# Design review: an antibody Fv against a cupin domain-containing protein

## The starting interface

The starting design was an antibody Fv directed at a cupin domain-containing protein from Pseudonocardiaceae. Every structure and change in binding described here was computed, and none was measured.

Target sequence: MSNSDSAAGTGPAVWSAVPGEMEWTAYEDPHLPSGENAAQVKILAANVFLARFPPGFSAPAHAHPHDTVYHVTKGRIRFGDEGWFAAGSVRGVSAGHEYGPEEADADVGAEFLLVSSGPIDILWAE

Starting design: VH: QVQLVQSGAEVKKPGSSVKVSCKASGYSVISRFLHWVRQAPGQGLEWMGIINPKKGETYYNQRFKGRVTITADESTSTAYMELSSLRSEDTAVYYCAREWPPFGDLDYWGQGTLVTVSS VL: DIVMTQTPLSLSVTPGQPASISCRSSQSLLDSQGLNDLHWYLQKPGQSPQLLIYKGFFQYSGVPDRFSGSGSGTDFTLKISRVEAEDVGVYYCMQSKEYPWTFGQGTKLEIK

The two are predicted to dock like this:
């Protein structure tokens, strides 16, 4: 990751990342599987993650506090009754809109780029 | 709005135990990892431990030598920290704090609970 | 345990002037993604700590632009470009790289 130190009160005007030079990190959350079944992320910026779901991964219904876009890069993802989104798909969701469960392909899982209008977070449904 | 509301101040004798509650509102207590941190009067912050409240898994600062127990109750959306075998140096304000999992920081804190241990 | 050392422990600043607080860790806080497991908190008088900066330099929501974090590895700095009266309190750095999580001793900021 090539983030630079920022001036007072702002992030860098320009940033870049080379995901191939980064390690995957398990995303630890009370509602999600841990260990080898965990979702994995590469944090490119506070609002931009590359994510990987192992085969058959499932996350419970949830929302995000900011407008969020998925760009699926490998495998496919299903968002509740919205159907499957294969590699190449772009899917957006407005802040606060609950959806799910979020499921990855049973055989190949999924990878996707997640871009948000603010810092990425998860608001689990009750 | 997310809020962590803790139980009121307590006065305890050495050798006894105290159990401090932390009620989560605006979210379910099981939705995030929760930490306990204390602050002796006029002193800095000391991390006590963490709970995964959905699974009940905990990890404690070994400085407390097994005197601390952290639990959570989903039905009341409330976490608890119990400190046993109290000593005068356990006099402190005790805070619960919620973790923001992608980054591992503590984004919301309870208001603090003063526990005074005196003879 | 990772030891966090803050300097100075006390700082008096004329309003409108900059302030700088240093935090040094006994081990590198750099993670595999090039971010640092280092966070800054402000505890205003009579209040709970509040998050200012996470992962070394990201500003938490609602934090004024005059607060910035910098540094990497073992040496970190919190800067306030123009100190205001509402900035008084005790500043803490904290590491989240390994358990037990540990805080610096705190830096008390006062207005001259």
């Amino acid at each position: 990751m090539s983030n630079s130190d920022s001036a007072a009160g702002t992030g860098p005007a320009v940033w870049s990342a080379v995901p191939g030079e980064m390690e995957w990190t398990a995303y630890e959350d009370p509602h999600l599987p841990s260990g080898e079944n965990a979702a994995q992320v590469k944090i490119l910026a506070a609002n931009v993650f590359l994510a990987r779901f192992p085969p058959g991964f499932s996350a419970p219904a949830h929302a995000h506090p900011h407008d969020t876009v998925y760009h699926v890069t490998k495998g496919r993802i299903r968002f509740g009754d919205e159907g499957w989104f294969a590699a190449g798909s772009v899917r957006g969701v407005s802040a606060g809109h609950e959806y799910g469960p979020e499921e990855a392909d049973a055989d190949v899982g999924a990878e996707f780029l997640l871009v948000s209008s603010g810092p990425i977070d998860i608001l689990w449904a009750e | 709005q997310v809020q962590l509301v803790q139980s009121g101040a307590e006065v305890k004798k050495p050798g006894s135990s105290v159990k401090v509650s932390c009620k989560a509102s605006g979210y379910s207590v099981i939705s995030r990892f929760l930490h306990w941190v204390r602050q002796a009067p006029g002193q800095g912050l000391e991390w006590m431990g963490i709970i995964n409240p959905k699974k009940g898994e905990t990890y404690y600062n070994q400085r407390f030598k097994g005197r601390v127990t952290i639990t959570a109750d989903e039905s009341t959306s409330t976490a608890y920290m119990e400190l046993s075998s109290l000593r005068s140096e356990d006099t402190a304000v005790y805070y619960c704090a919620r973790e923001w999992p992608p980054f591992g920081d503590l984004d919301y804190w309870g208001q603090g609970t003063l526990v005074t241990v005196s003879s | 345990d990772i030891v966090m050392t803050q300097t100075p422990l006390s700082l008096s600043v004329t309003p409108g002037q900059p302030a700088s607080i240093s935090c040094r860790s006994s081990q590198s806080l750099l993670d595999s993604q090039g971010l640092n497991d280092l966070h800054w908190y402000l505890q205003k008088p009579g209040q709970s700590p509040q998050l200012l900066i996470y992962k070394g330099f990201f500003q938490y929501s609602g934090v004024p632009d005059r607060f910035s974090g910098s540094g990497s590895g073992t040496d970190f700095t919190l800067k306030i470009s123009r100190v205001e009266a509402e900035d008084v309190g005790v500043y803490y750095c904290m590491q989240s790289k390994e358990y037990p999580w540990t805080f610096g001793q705190g830096t008390k900021l006062e207005i001259k």

Numbering is sequential along each chain, and binder residues are marked heavy or light.

CDR-H3 sat at the centre, with heavy Pro102 and Phe103 against a largely hydrophobic patch formed by target Tyr27, Ile43, Ala46 and Phe49. Nearby, heavy Trp100 and Arg32 engaged target Asp121. Heavy Phe33, Asn52 and Lys54 lined the target loop from Glu28 to His31, while CDR-L1 reached the strand from Val41 to Ile43.

## CDR-H3 and the neighbouring H2 and L2 loops

The first mutant had tryptophan in place of heavy Pro102, which lay against target Tyr27 and Phe49, and valine in place of light Phe58, which touched target Ala46. On this prediction, the pair made binding far weaker. No reliable pose emerged. The indole may have been too bulky for the patch, but its effect could not be separated from the valine's.

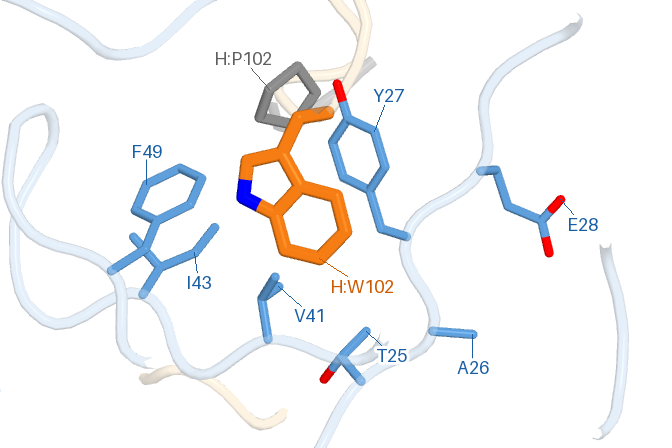
Tryptophan (orange) in place of heavy Pro102 (gray), with target residues including Tyr27, Val41, Ile43 and Phe49 in blue. The close-ups each come from a single predicted structure, whose polar contacts are dashed; the text follows the consensus of the predictions, so the two can differ.

Next came tyrosine in place of heavy Asn52, which rested on target Pro30, and serine in place of light Tyr54, a framework residue that grazed target Ala46 and Pro119. Predicted affinity following these mutations turned out much lower. The Fv could not be placed with confidence, leaving both crowding at target Pro30 and lost framework support as possibilities.

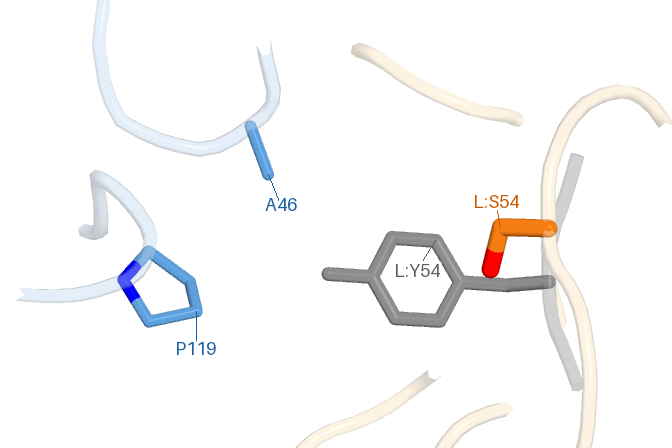
Serine in place of light Tyr54, with target Ala46 and Pro119.

Aspartate in place of heavy Asn52, beside target Pro30, was paired with leucine in place of heavy Phe103, which covered target Ile43, Ala46 and Phe49. This mutant was dropped, being predicted to bind far worse. It gave no dependable structure, so a poorly accommodated charge and reduced hydrophobic coverage were only conjectures.

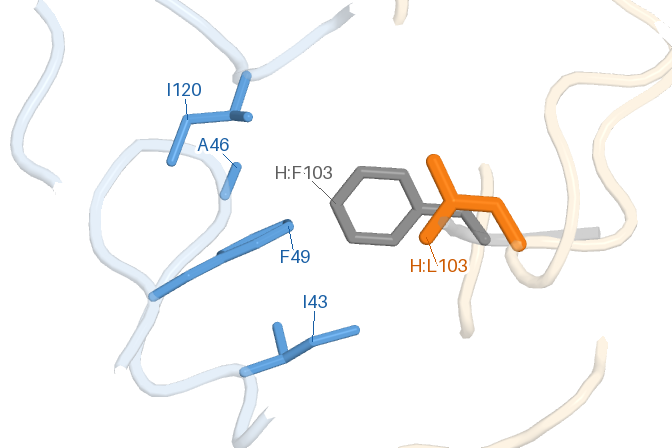
Leucine in place of heavy Phe103, laid onto the template's pose, with target Ile43, Ala46, Phe49 and Ile120.

Another mutant carried alanine in place of heavy Trp100, which contacted target Pro119 and hydrogen-bonded to Asp121, and arginine in place of light Gln59, which bonded to the backbone of target Gly9. With the binder so modified, its computed affinity fell sharply. The pose was uncertain. Removing the indole may have left a gap, although the arginine could also have been responsible.

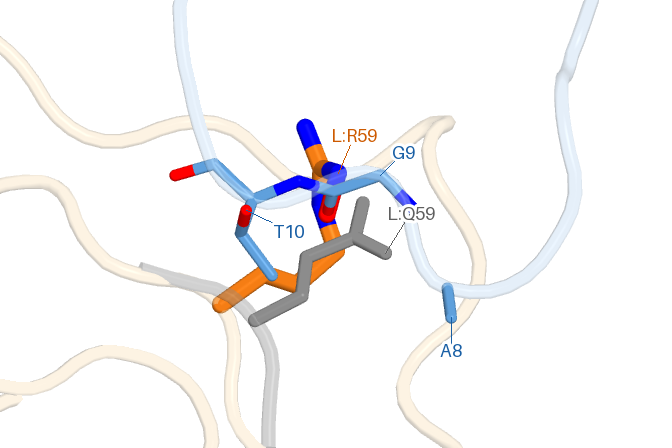
Arginine in place of light Gln59, with target Ala8, Gly9 and Thr10.

Leucine in place of heavy Pro53, which only brushed target Pro30, came with tyrosine in place of heavy Phe103, the ring over target Ile43, Ala46 and Phe49. When these were introduced, the prediction showed looser binding. No trustworthy contacts were available. A hydroxyl would be costly to bury on that nonpolar surface, and losing the proline might have loosened CDR-H2.

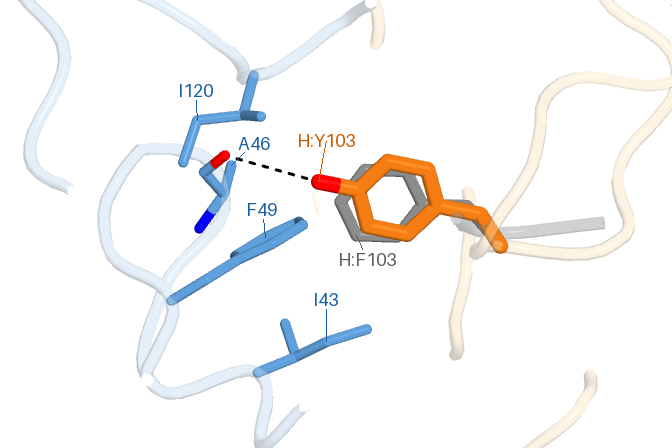
Tyrosine in place of heavy Phe103, with target Ile43, Ala46, Phe49 and Ile120.

## CDR-H1 and the light-chain flank

With the starting design still the template, aspartate was tried in place of heavy Ser31, which made only glancing contact with target Asp29, Pro30, His31 and Trp124. On this prediction, the mutation made binding far stronger, and the mutant became the template. The aspartate hydrogen-bonded to target His31 and lay against Trp124. Elsewhere, light Tyr54 settled onto target Ala46, and heavy Asp107 no longer sat near the like charge of target Asp121. A carboxylate is a good acceptor for a histidine NH, which probably turned a marginal contact into an anchor.

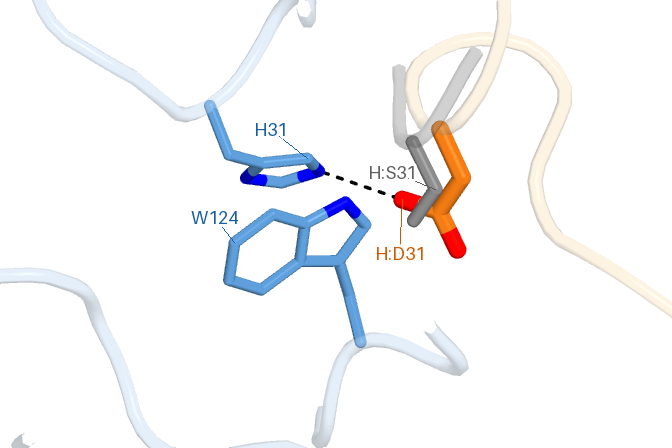
Aspartate in place of heavy Ser31, with target His31 and Trp124.

The next mutant had lysine in place of heavy Gly104, which had no consistent target contact, and methionine in place of light Phe58, by then touching target Thr10, Gly11, Ala45 and Ala46. Modelled affinity turned out higher, and both mutations entered the template. The methionine retained only target Ala46, and the lysine found no steady partner. Light Gln33 rested against target Thr25 but lost its hydrogen bonds to that residue and the Val41 backbone. These contacts did not explain the gain.

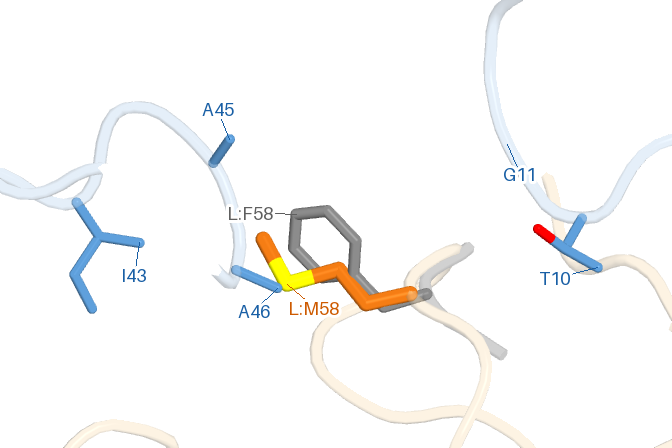
Methionine in place of light Phe58, with target Thr10, Gly11, Ile43, Ala45 and Ala46.

Serine in place of heavy Asp31, the partner of target His31 and Trp124, was combined with tryptophan in place of light Gln33, which touched target Thr25, Lys42 and Ile43 and bonded to the Ile43 backbone. The mutant was discarded, with much worse predicted binding and no credible pose. The serine undid an earlier gain, but the starting design had held a pose with it, suggesting that tryptophan also fitted poorly against the strand.

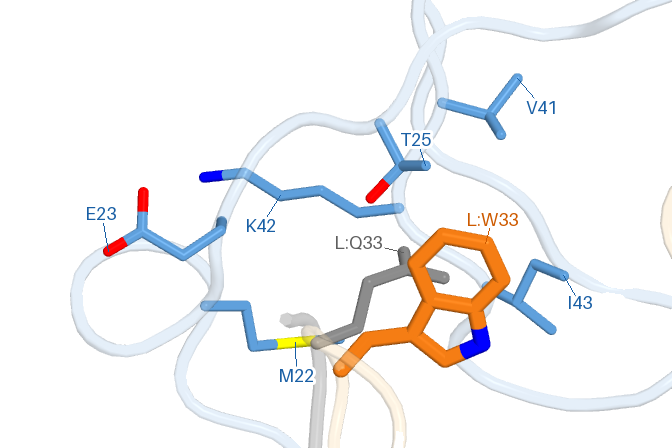
Tryptophan in place of light Gln33, with target Met22, Glu23, Thr25 and Val41 to Ile43.

Arginine was then put in place of light Lys97, a CDR-L3 residue without lasting target contact. Through this mutation, predicted affinity held about steady, and the template kept its lysine. The arginine did not engage the target either, so a swap that preserved the charge probably had little to alter.

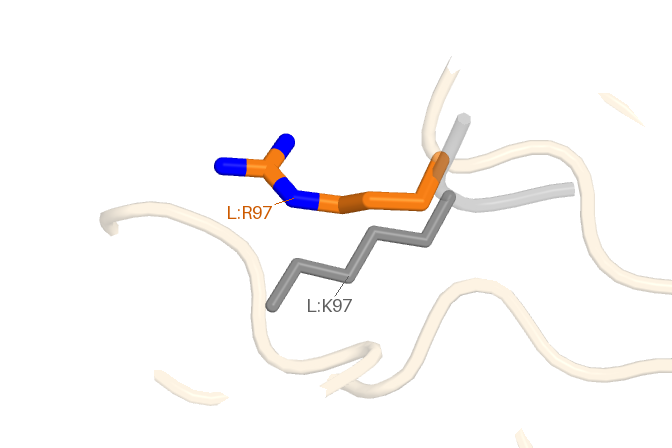
Arginine in place of light Lys97, with no target residue close enough to draw.

Tyrosine in place of heavy Asp31, which bonded to target His31 and touched Trp124, was tested with arginine in place of light Gln59, then resting on target Thr10. Introducing them gave looser binding in the prediction. The tyrosine lay against target His31, Trp124 and Glu126 and bonded to the Glu126 backbone, while the arginine touched target Gly9 and formed a main-chain hydrogen bond with Thr10. The new contacts may not have repaid the lost bond to His31, though neither mutation was tested alone.

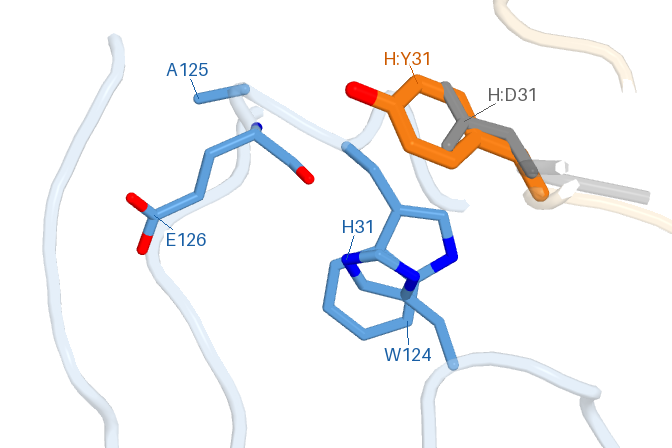
Tyrosine in place of heavy Asp31, with target His31, Trp124, Ala125 and Glu126.

## The central patch and its rim

In CDR-H3, arginine went in place of heavy Trp100, which contacted target Pro119 and Asp121 and bonded to the Ile120 backbone. With it came phenylalanine in place of heavy Pro102, which sat on target Tyr27 and Phe49. On this prediction, the pair made binding stronger, and both were carried forward.

The phenylalanine kept the proline's partners and added target Val41, Ile120 and Ile122, whereas the arginine only skimmed Asp121. Heavy Arg32 and Lys55 gained bonds to the backbones of target Ile122 and Leu32, respectively, and heavy Pro101 met Asp121. Target Ile43 lost its contact with heavy Phe103 and its bond to light Gln33. Fuller coverage of the hydrophobic patch was a plausible reason, but the gain belonged to the pair.

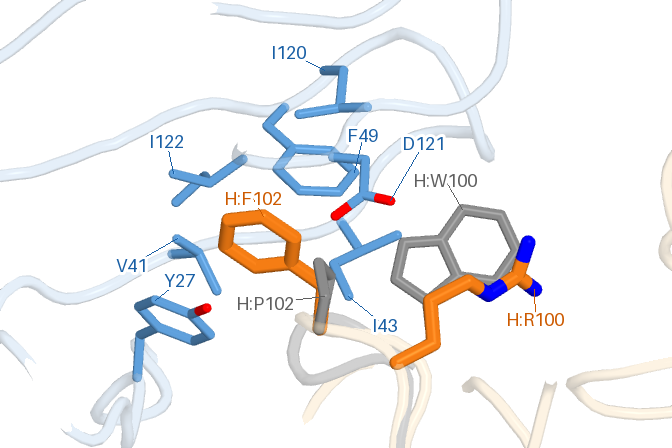
Phenylalanine in place of heavy Pro102 and arginine in place of heavy Trp100, with target Tyr27, Val41, Phe49 and Ile120 to Ile122.

Asparagine in place of heavy Ser28, which by then had no stable target contact, accompanied arginine in place of heavy Asp31, which bonded to target His31, touched Trp124 and lay near the like-charged Glu126. Computed affinity following these mutations turned out far lower. The asparagine remained unengaged. The arginine leaned on target His31 and Trp124 and bonded to the Trp124 backbone, but the histidine bond was gone. That bond seemed to matter more than relieving repulsion from Glu126.

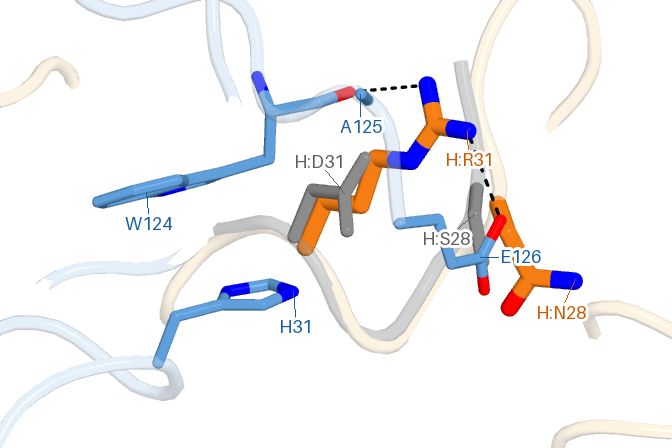
Arginine in place of heavy Asp31 and asparagine in place of heavy Ser28, with target His31, Trp124, Ala125 and Glu126.

Phenylalanine in place of heavy Lys54, which lay along target Pro30 and His31, was joined by tyrosine in place of light Phe57, which scarcely reached target Ser6. This mutant was set aside, as it was predicted to bind worse. The new phenylalanine kept the lysine's partners, and the tyrosine met target Pro12. Light Gln33 regained its bond to the target Ile43 backbone, and light Met58 reached Ala45. The added contacts left the decline unexplained.

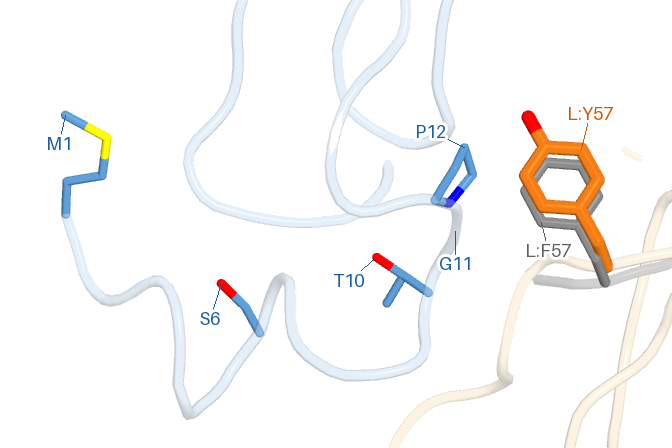
Tyrosine in place of light Phe57, with target Met1, Ser6, Thr10, Gly11 and Pro12.

Proline was restored in place of heavy Phe102, which spanned target Tyr27, Val41, Phe49, Ile120 and Ile122, along with phenylalanine in place of light Met58, which touched target Ala46. With these mutations, modelled affinity fell, and the template stood. The pose shifted: the proline contacted target Tyr27, Val41, Ile43 and Phe49, and the phenylalanine merely grazed Thr10. Heavy Phe103 traded target Ala46 for Ile43, and CDR-L1 gained backbone bonds, while heavy Lys55 and Pro101 lost target Leu32 and Asp121. Lost reach toward target Ile120 and Ile122 may have contributed, though the reversions were not separated.

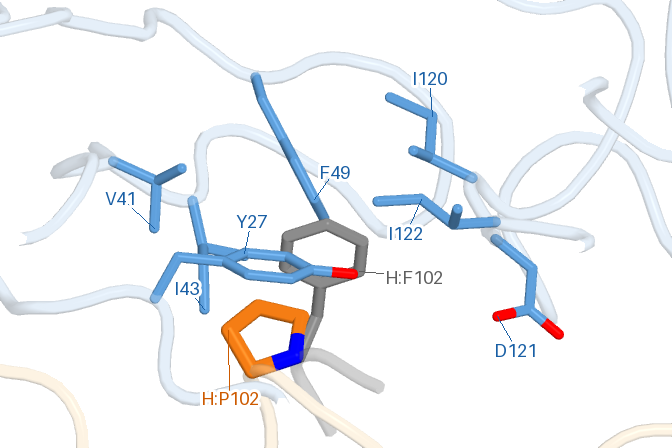
Proline in place of heavy Phe102, with target Tyr27, Val41, Ile43, Phe49 and Ile120 to Ile122.

## The whole interface

The best design carried heavy Asp31, Arg100, Phe102 and Lys104 together with light Met58. It was predicted to bind far better than the start, with a confidently modelled interface.

Final design: VH: QVQLVQSGAEVKKPGSSVKVSCKASGYSVIDRFLHWVRQAPGQGLEWMGIINPKKGETYYNQRFKGRVTITADESTSTAYMELSSLRSEDTAVYYCARERPFFKDLDYWGQGTLVTVSS VL: DIVMTQTPLSLSVTPGQPASISCRSSQSLLDSQGLNDLHWYLQKPGQSPQLLIYKGFMQYSGVPDRFSGSGSGTDFTLKISRVEAEDVGVYYCMQSKEYPWTFGQGTKLEIK

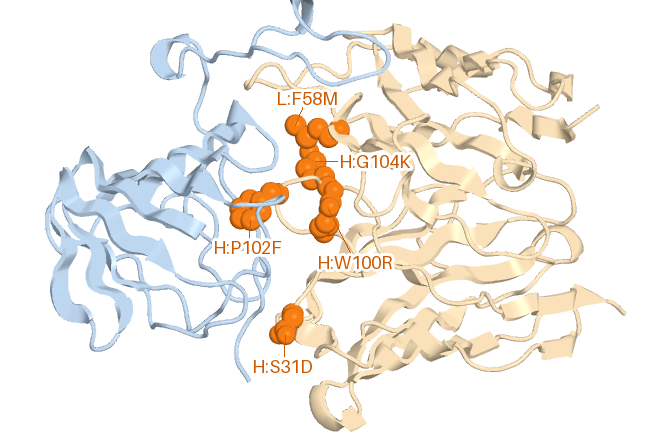
The final complex, with the target pale blue, the binder pale orange and side chains that differ from the start as orange spheres.

The predictions favored a short hydrogen-bond acceptor at heavy 31, facing target His31, and aspartate there was the only gain traced to a single mutation. Over the hydrophobic patch around target Phe49, they favored phenylalanines at heavy 102 and 103. The best design also retained the salt bridge from heavy Arg32 to target Asp121, heavy Phe33, Asn52 and Lys54 around target Pro30, and polar light Gln33 against the strand backbone. Light Met58 offered a flexible nonpolar contact with target Ala46, although its own contribution, like those of heavy Arg100, Phe102 and Lys104, was never isolated.

The predictions disfavored mutants with serine, tyrosine or arginine at heavy 31, tryptophan at heavy 102 or light 33, leucine or tyrosine at heavy 103, alanine at heavy 100, tyrosine or aspartate at heavy 52, or arginine at light 59. Apart from serine at heavy 31, these warnings came only from paired mutations, so each marked a risk without establishing a cause.